# Reading a Nanobody Interface on HPr, Substitution by Substitution

The surface to cover is a patch of the phosphocarrier protein HPr, a small bacterial protein that relays phosphate during sugar uptake. It is built mostly from helices, with a short stretch of loop at one edge. Much of it is greasy, but a positive charge and several polar groups break it up.

The binder is a nanobody, numbered sequentially along its chain. Every structure and binding outcome here comes from calculation; none is measured.

Target, HPr: MATIKKELVVKNKQGLHARPAALFVQIANKFDSRITVKRDDEEVNGKSIMGILMLGAEKGSSIIIEADGEDANLAMSELERIIMSEEEL

Starting nanobody: QVQLVESGGGVVQPGRSLRLSCAASGSGYVLLEMGWYRQAPGKQRELVASIYIVTGGTNYADSVKGRFTISRDNSKNTMYLQMNSLKPEDTAVYYCYAFTAKGVGDVITEVYDYWGQGTQVTVSS

Folding the sequences together gives this model.
Amino acid sequence: MATIKKELVVKNKQGLHARPAALFVQIANKFDSRITVKRDDEEVNGKSIMGILMLGAEKGSSIIIEADGEDANLAMSELERIIMSEEEL
Amino acid sequence: QVQLVESGGGVVQPGRSLRLSCAASGSGYVLLEMGWYRQAPGKQRELVASIYIVTGGTNYADSVKGRFTISRDNSKNTMYLQMNSLKPEDTAVYYCYAFTAKGVGDVITEVYDYWGQGTQVTVSS
């Protein structure tokens, strides 16, 4: 069991909207770990499409991802790739 | 399935305006983004403008900023592109685009891209 917490600056051109948001949620749901995403004072379930879209993190925004569970390290690695990707996914 | 129907294309003189419409229909989907792409002969299809459905945030190609405005009618699944100060280089086939998701509640299982058949816009003297 591990709790991984990481602060990232969104580099994806679209931010956490549309396709990057959908991909993030799809990947997060592949893992058993609890996934939480926070921007400023707002915290959402990282497995919820409406949560991620309502967070609306733009490119250049700072977010905190928390993964808690047995597969938390792998989950963080995959989710970070989406956030840090500068190309269309 | 989602169906996209464009309208509003035509032939106009430089400096004039046109308004494109795109109606989205169908069931069993969550609409995440809509937009307009264009393709001139011999060129690649390029993004013109898009709108995120949940937040209302918009994106524009640099070549159209300040001249084109994308909007959406909240009471209808209809998106509009107001094209002002048209130039010959705006001549292209304009395609309506939608990015959708399918799943159960907040869980997404599949994503899909949908394209309209296109509407011709010609700007010439």

On the target, Ala22, Leu23, Val25, Ile49 and Leu53 supply greasy helix surface, with Arg19 and Gln26 among them. Gln14, His17 and Ala18 form the loop edge. In the starting model, the binder's CDR1 and CDR2 sit over Ala18, His17 and Leu53. Its long CDR3 covers the rest: Phe99 lies against Ala18, Arg19 and Ala22, Ile108 against Ala22, Gln26 and Ile49, and Asp113 forms a salt bridge with Arg19.

Each candidate below is compared with the parent, the best design so far.

## V107I

Q: Val107 is in the binder's CDR3. How is the V107I candidate predicted to bind the target compared with the parent?

A: It is predicted to bind about as the parent does, so the parent stays. Val107 only grazes target Asn29, while Ile107 rests firmly against it. Asn29 is polar, so extra greasy contact there probably earns little.

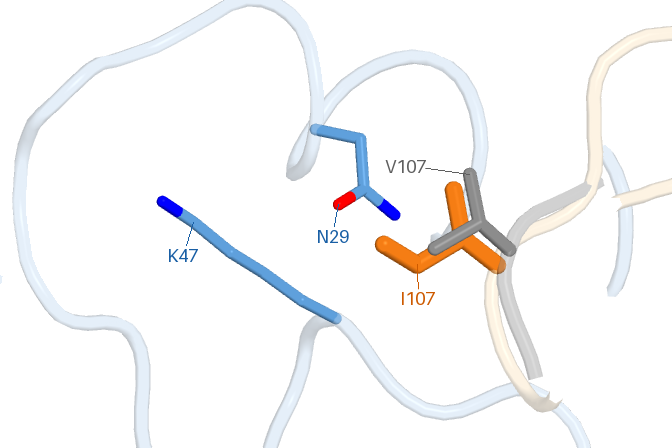
Close-up of V107I, old side chain gray, new one orange, with target residues Asn29 and Lys47 in blue. Throughout, dashed lines are the polar contacts of just the one model drawn; the text counts only contacts that most of the models share.

## F99E

Q: Phe99 sits in CDR3. What is the verdict on F99E: a help, a hindrance, or neither?

A: A hindrance, by prediction; the parent stays. Phe99 covers Ala18, Arg19 and Ala22. Glu99 gains a salt bridge with Arg19 and a hydrogen bond to its backbone, but loses Ala22, and Tyr97 loses its hydrogen bond to Arg19. The new charge pairing apparently doesn't repay the lost greasy contact.

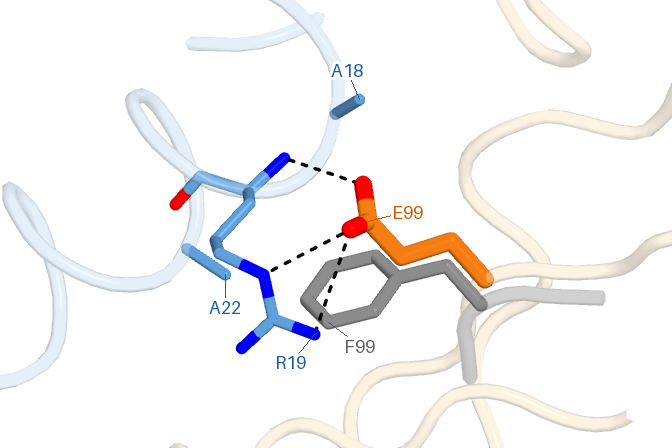
Close-up of F99E with target residues Ala18, Arg19 and Ala22.

## I108T

Q: Ile108 is also in CDR3. Does I108T tend to improve or spoil binding to the target?

A: It is expected to spoil it, and the parent is kept. Ile108 lies against Ala22, Gln26 and Ile49. The model can't place Thr108 reliably, so its contacts are unknown. Threonine is smaller and more polar, which probably suits Ala22 and Ile49 less well.

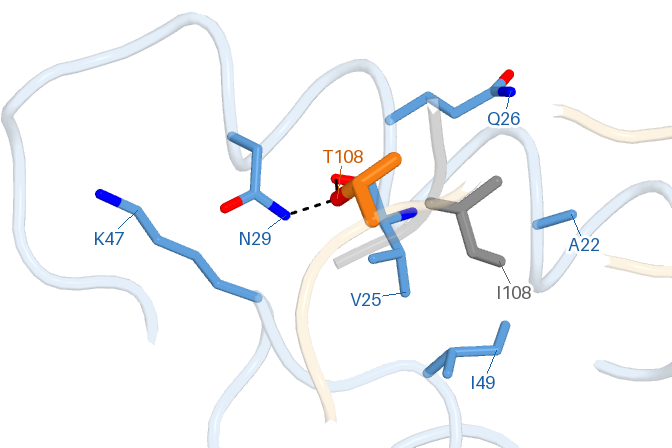
Close-up of I108T with target residues including Ala22, Val25, Gln26 and Ile49.

## I108S

Q: The same CDR3 position takes a still smaller side chain. Does I108S make this a better binder?

A: No, a worse one, according to the prediction, so it is set aside. Ile108 has the same three target neighbors as before, and Ser108 has no dependable placement either. Serine offers even less greasy surface than threonine, which fits the same inference.

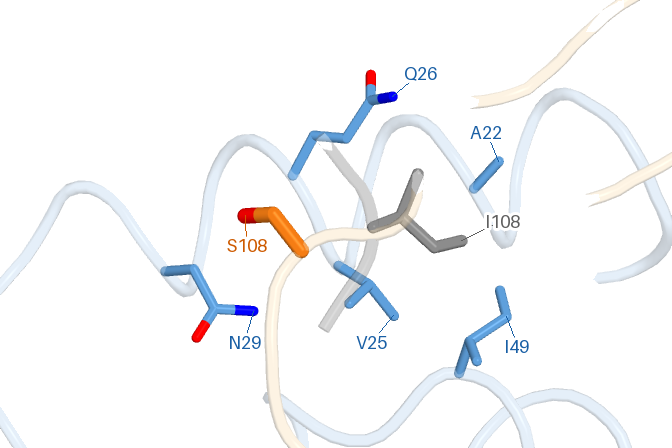
Close-up of I108S with target residues including Ala22, Val25, Gln26 and Ile49.

## F99Y

Q: Back at CDR3 position 99, the ring stays and a hydroxyl is added. Does F99Y weaken or strengthen the binder's grip?

A: It is predicted to weaken it, and Phe99 remains. Phe99 rests on Ala18, Arg19 and Ala22; where Tyr99 settles is uncertain. The hydroxyl is the only chemical change, so its added size or polarity is presumably unwelcome here.

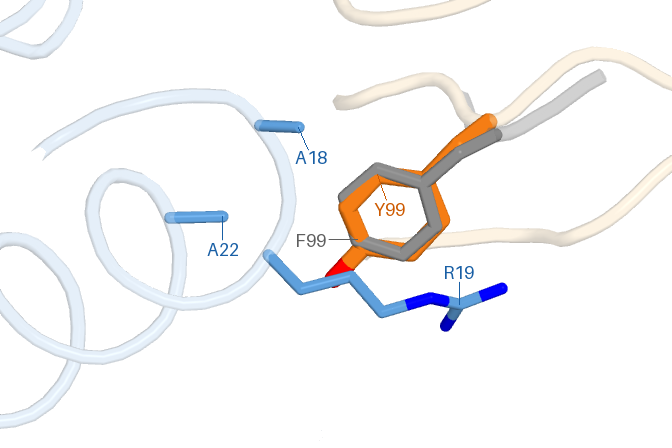
Close-up of F99Y with target residues Ala18, Arg19 and Ala22.

## E33F

Q: Glu33 is in CDR1. Is the E33F candidate predicted to be a weaker binder than the parent, or a stronger one?

A: A far weaker one, the prediction says, so the parent stands. Glu33 lies against Ala18 at the loop edge. Phe33 has no trustworthy pose, so its contacts can't explain the size of the drop. Losing a charged side chain for a bulky greasy one may be part of it.

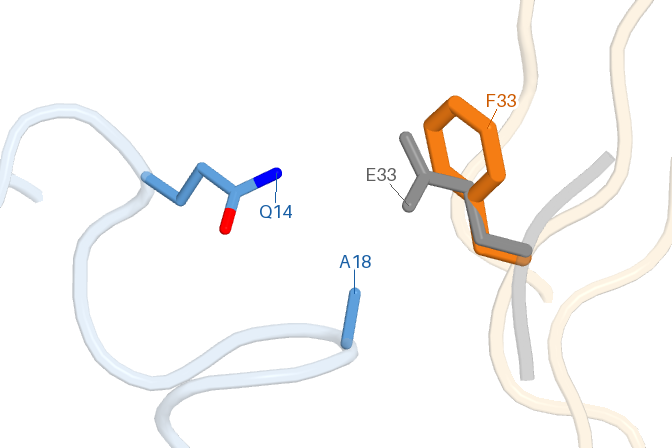
Close-up of E33F with target residues Gln14 and Ala18.

## L32F

Q: Leu32, next door in CDR1, becomes aromatic. How is the L32F candidate predicted to bind compared with the parent?

A: It is predicted to bind more weakly, and Leu32 is retained. Leu32 makes only light contact with Ala18, Ala22 and Leu53. Phe32 can't be positioned with confidence. Both side chains are greasy, so the larger ring's bulk is the likelier problem.

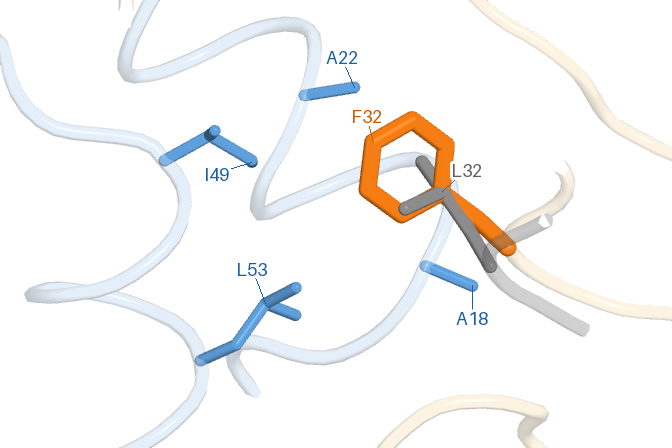
Close-up of L32F with target residues Ala18, Ala22, Ile49 and Leu53.

## A101I

Q: Ala101 is in CDR3. Is A101I a help, a hindrance, or neither?

A: A help, by prediction, and this candidate becomes the new parent. Ala101 has no steady contact with the target; Ile101 lightly touches Ala22 and Ile49. Leu32 now rests on Leu53 and Ile108 reaches Val25, while Asp106 gives up contacts with Ile49 and Met50. The added greasy contact seems to outweigh those losses.

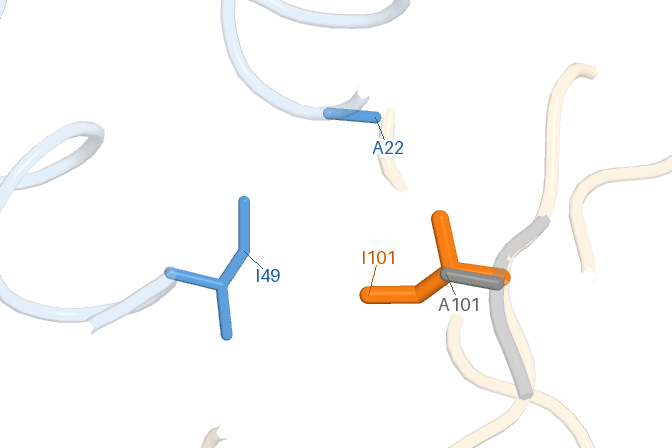
Close-up of A101I with target residues Ala22 and Ile49.

## T55Y with I101F

Q: Two substitutions arrive together, T55Y in CDR2 and I101F in CDR3. Do they tend to improve or spoil binding?

A: Together they are expected to spoil it, so neither is kept. Thr55 rests on His17; Tyr55 keeps that and adds a hydrogen bond to Glu58. Phe101 sits more firmly on Ile49 than Ile101 does. Yet Leu32 loses Leu53, and Glu33 loses the hydrogen bond it makes to Gln14 in this parent. Those losses may matter more, but the pair can't be separated.

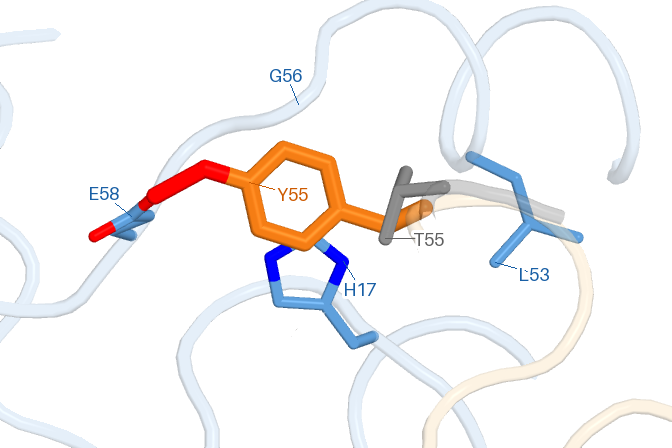
Close-up of T55Y with target residues His17, Leu53, Gly56 and Glu58.

## Y52F with Y97R

Q: Y52F in CDR2 comes with Y97R in CDR3. Does the pair make a better binder?

A: No, a far worse one in the prediction, and the parent is unchanged. Tyr52 covers His17 and Ala18, but Phe52 keeps only His17. Tyr97 hydrogen-bonds to Arg19, whereas Arg97 brings a second positive charge close to it. Repulsion there is a plausible cause, though the two changes share the blame.

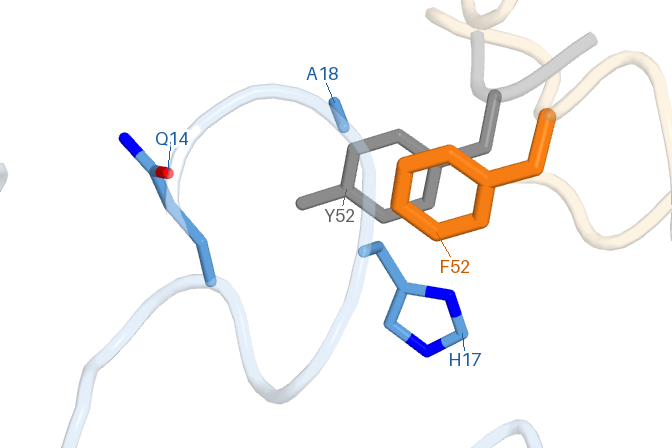
Close-up of Y52F with target residues Gln14, His17 and Ala18.

## D113S

Q: Asp113 is near the end of CDR3. Does D113S weaken or strengthen the grip?

A: The prediction is that it weakens it, so Asp113 stays. Asp113 forms a salt bridge with Arg19; Ser113 manages only a hydrogen bond. Glu33 also loses its link to Gln14. A neutral partner probably holds the positive arginine less well than a negative one.

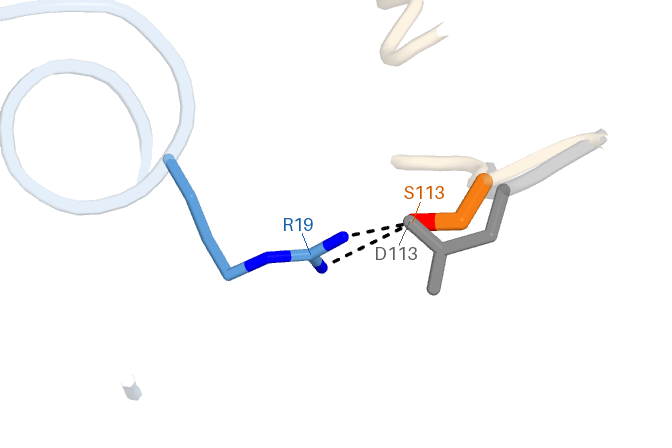
Close-up of D113S with target residue Arg19.

## E33N with V107H

Q: E33N in CDR1 is paired with V107H in CDR3. Is this candidate predicted to be a weaker binder than the parent, or a stronger one?

A: A weaker one, by prediction, and the parent carries on. Glu33 hydrogen-bonds to Gln14 and covers Ala18; Asn33 keeps Ala18 only. His107 rests on Asn29, which Val107 just brushes. The lost hydrogen bond may count for more than the new contact, but the two effects aren't isolated.

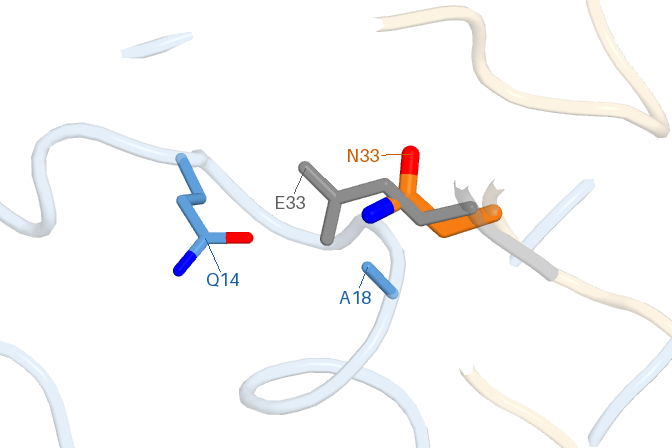
Close-up of E33N with target residues Gln14 and Ala18.

## I108L

Q: At CDR3 position 108, isoleucine gives way to its equally greasy isomer. How is I108L predicted to bind compared with the parent?

A: It is predicted to bind more weakly, so Ile108 remains. Ile108 now covers Ala22, Val25, Gln26 and Ile49. Leu108 keeps the first three but loses Ile49, and Glu33 loses its hydrogen bond to Gln14. With greasiness matched, side-chain shape is the likely difference.

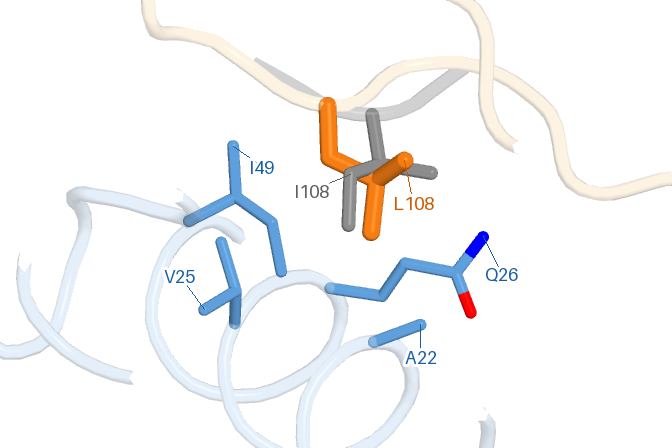
Close-up of I108L with target residues Ala22, Val25, Gln26 and Ile49.

## V111M

Q: Val111 is in CDR3. Is V111M a help, a hindrance, or neither?

A: A help, as modelled, and it joins A101I in the new parent. Val111 only skims Arg19, Ala22 and Gln26. Met111 settles against Ala22, Leu23 and Gln26. Asp106 loses its hydrogen bond to Ser48, but methionine's longer greasy chain seems to more than make up for it.

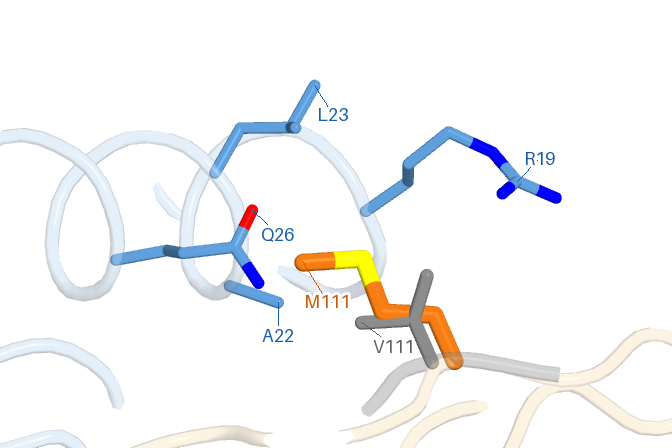
Close-up of V111M with target residues Arg19, Ala22, Leu23 and Gln26.

## D106G

Q: In CDR3, D106G removes a whole side chain. Does it tend to improve or spoil binding?

A: It seems to do neither, by prediction, so the parent stays. Asp106 touches Lys47 and Ser48 and hydrogen-bonds to the backbone of Ile49. Gly106 has no steady contact at all. Those polar contacts apparently contribute little overall.

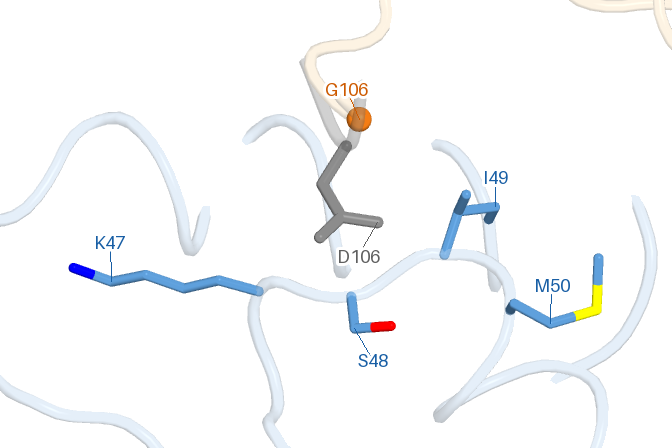
Close-up of D106G with target residues Lys47, Ser48, Ile49 and Met50.

## F99T

Q: CDR3 position 99 now receives a small side chain. Does F99T make a better binder?

A: No, a far worse one, the prediction says, and Phe99 holds its place. Phe99 covers Ala18, Arg19 and Ala22; Thr99 only grazes Arg19. Ile101 gains contact with Ile49 and Met111 with Arg19, but these don't rescue it. Threonine is probably too small to fill the ring's space.

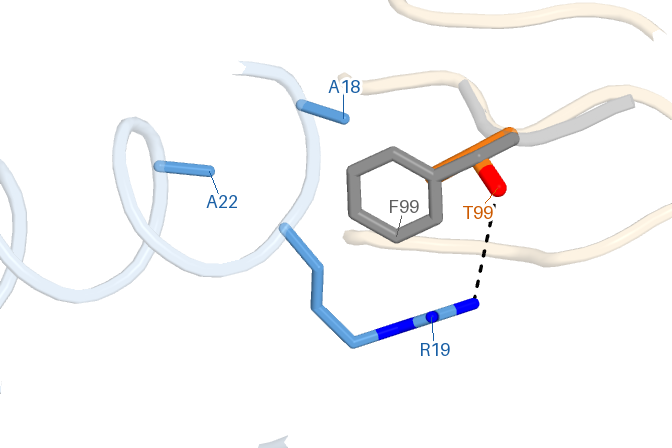
Close-up of F99T with target residues Ala18, Arg19 and Ala22.

## G103L with T109V

Q: G103L and T109V change CDR3 together. Do they weaken or strengthen the binder's grip?

A: They are predicted to strengthen it, and both are carried forward. Gly103 has no steady contact, while Leu103 rests on Ile49. Position 109 has none before or after. Ile108 loses a backbone hydrogen bond to Gln26. Greasy contact with Ile49 is a likely contributor, but the gain belongs to the pair.

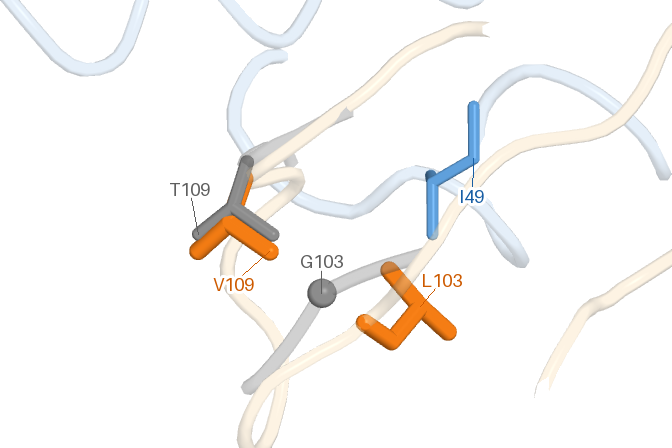
Close-up of G103L and T109V with target residue Ile49.

## The best design

The last candidate is the overall best, predicted to bind far better than the starting nanobody. It carries A101I, V111M, G103L and T109V.

Final nanobody: QVQLVESGGGVVQPGRSLRLSCAASGSGYVLLEMGWYRQAPGKQRELVASIYIVTGGTNYADSVKGRFTISRDNSKNTMYLQMNSLKPEDTAVYYCYAFTIKLVGDVIVEMYDYWGQGTQVTVSS

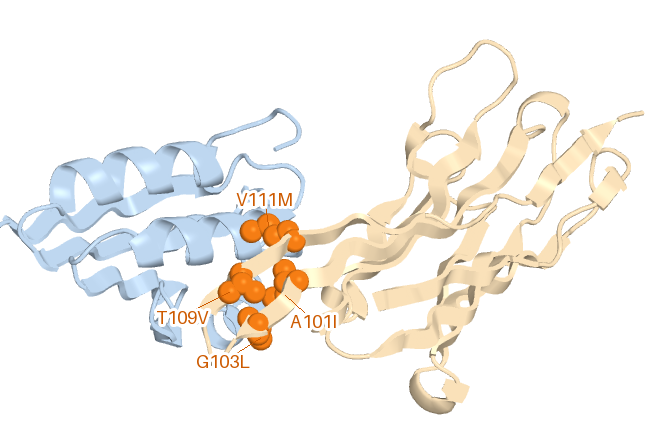
The whole final complex, target pale blue and binder pale orange, with side chains that differ from the start as orange spheres.

## What this target wants from a binder

The predictions favor a greasy CDR3 surface over Ala22, Leu23, Val25 and Ile49. Position 99 wants phenylalanine: glutamate, tyrosine and threonine all lose there. Position 108 wants isoleucine, since threonine, serine and even leucine fall short. Isoleucine at 101 and methionine at 111 are each predicted to help, and leucine at 103 probably does, though it is tested only alongside T109V.

Around Arg19, a negative charge at 113 is favored over a neutral serine. Charge is no cure-all, because glutamate at 99 pairs with Arg19 and still loses. Tyrosines at 52 and 97 look worth keeping, and a positive charge at 97 looks risky, but those changes are tested only together.

At the loop edge, glutamate at 33 is the safest choice: phenylalanine is much worse, and asparagine loses in a paired test. Leucine at 32 is preferred to phenylalanine. Position 106 looks more forgiving, since D106G changes little. So does 107 for V107I, though V107H loses in its pair with E33N.

Above all, the predictions advise against shrinking or adding polarity to the greasy side chains at 99 and 108, and against assuming that a new contact means a better binder.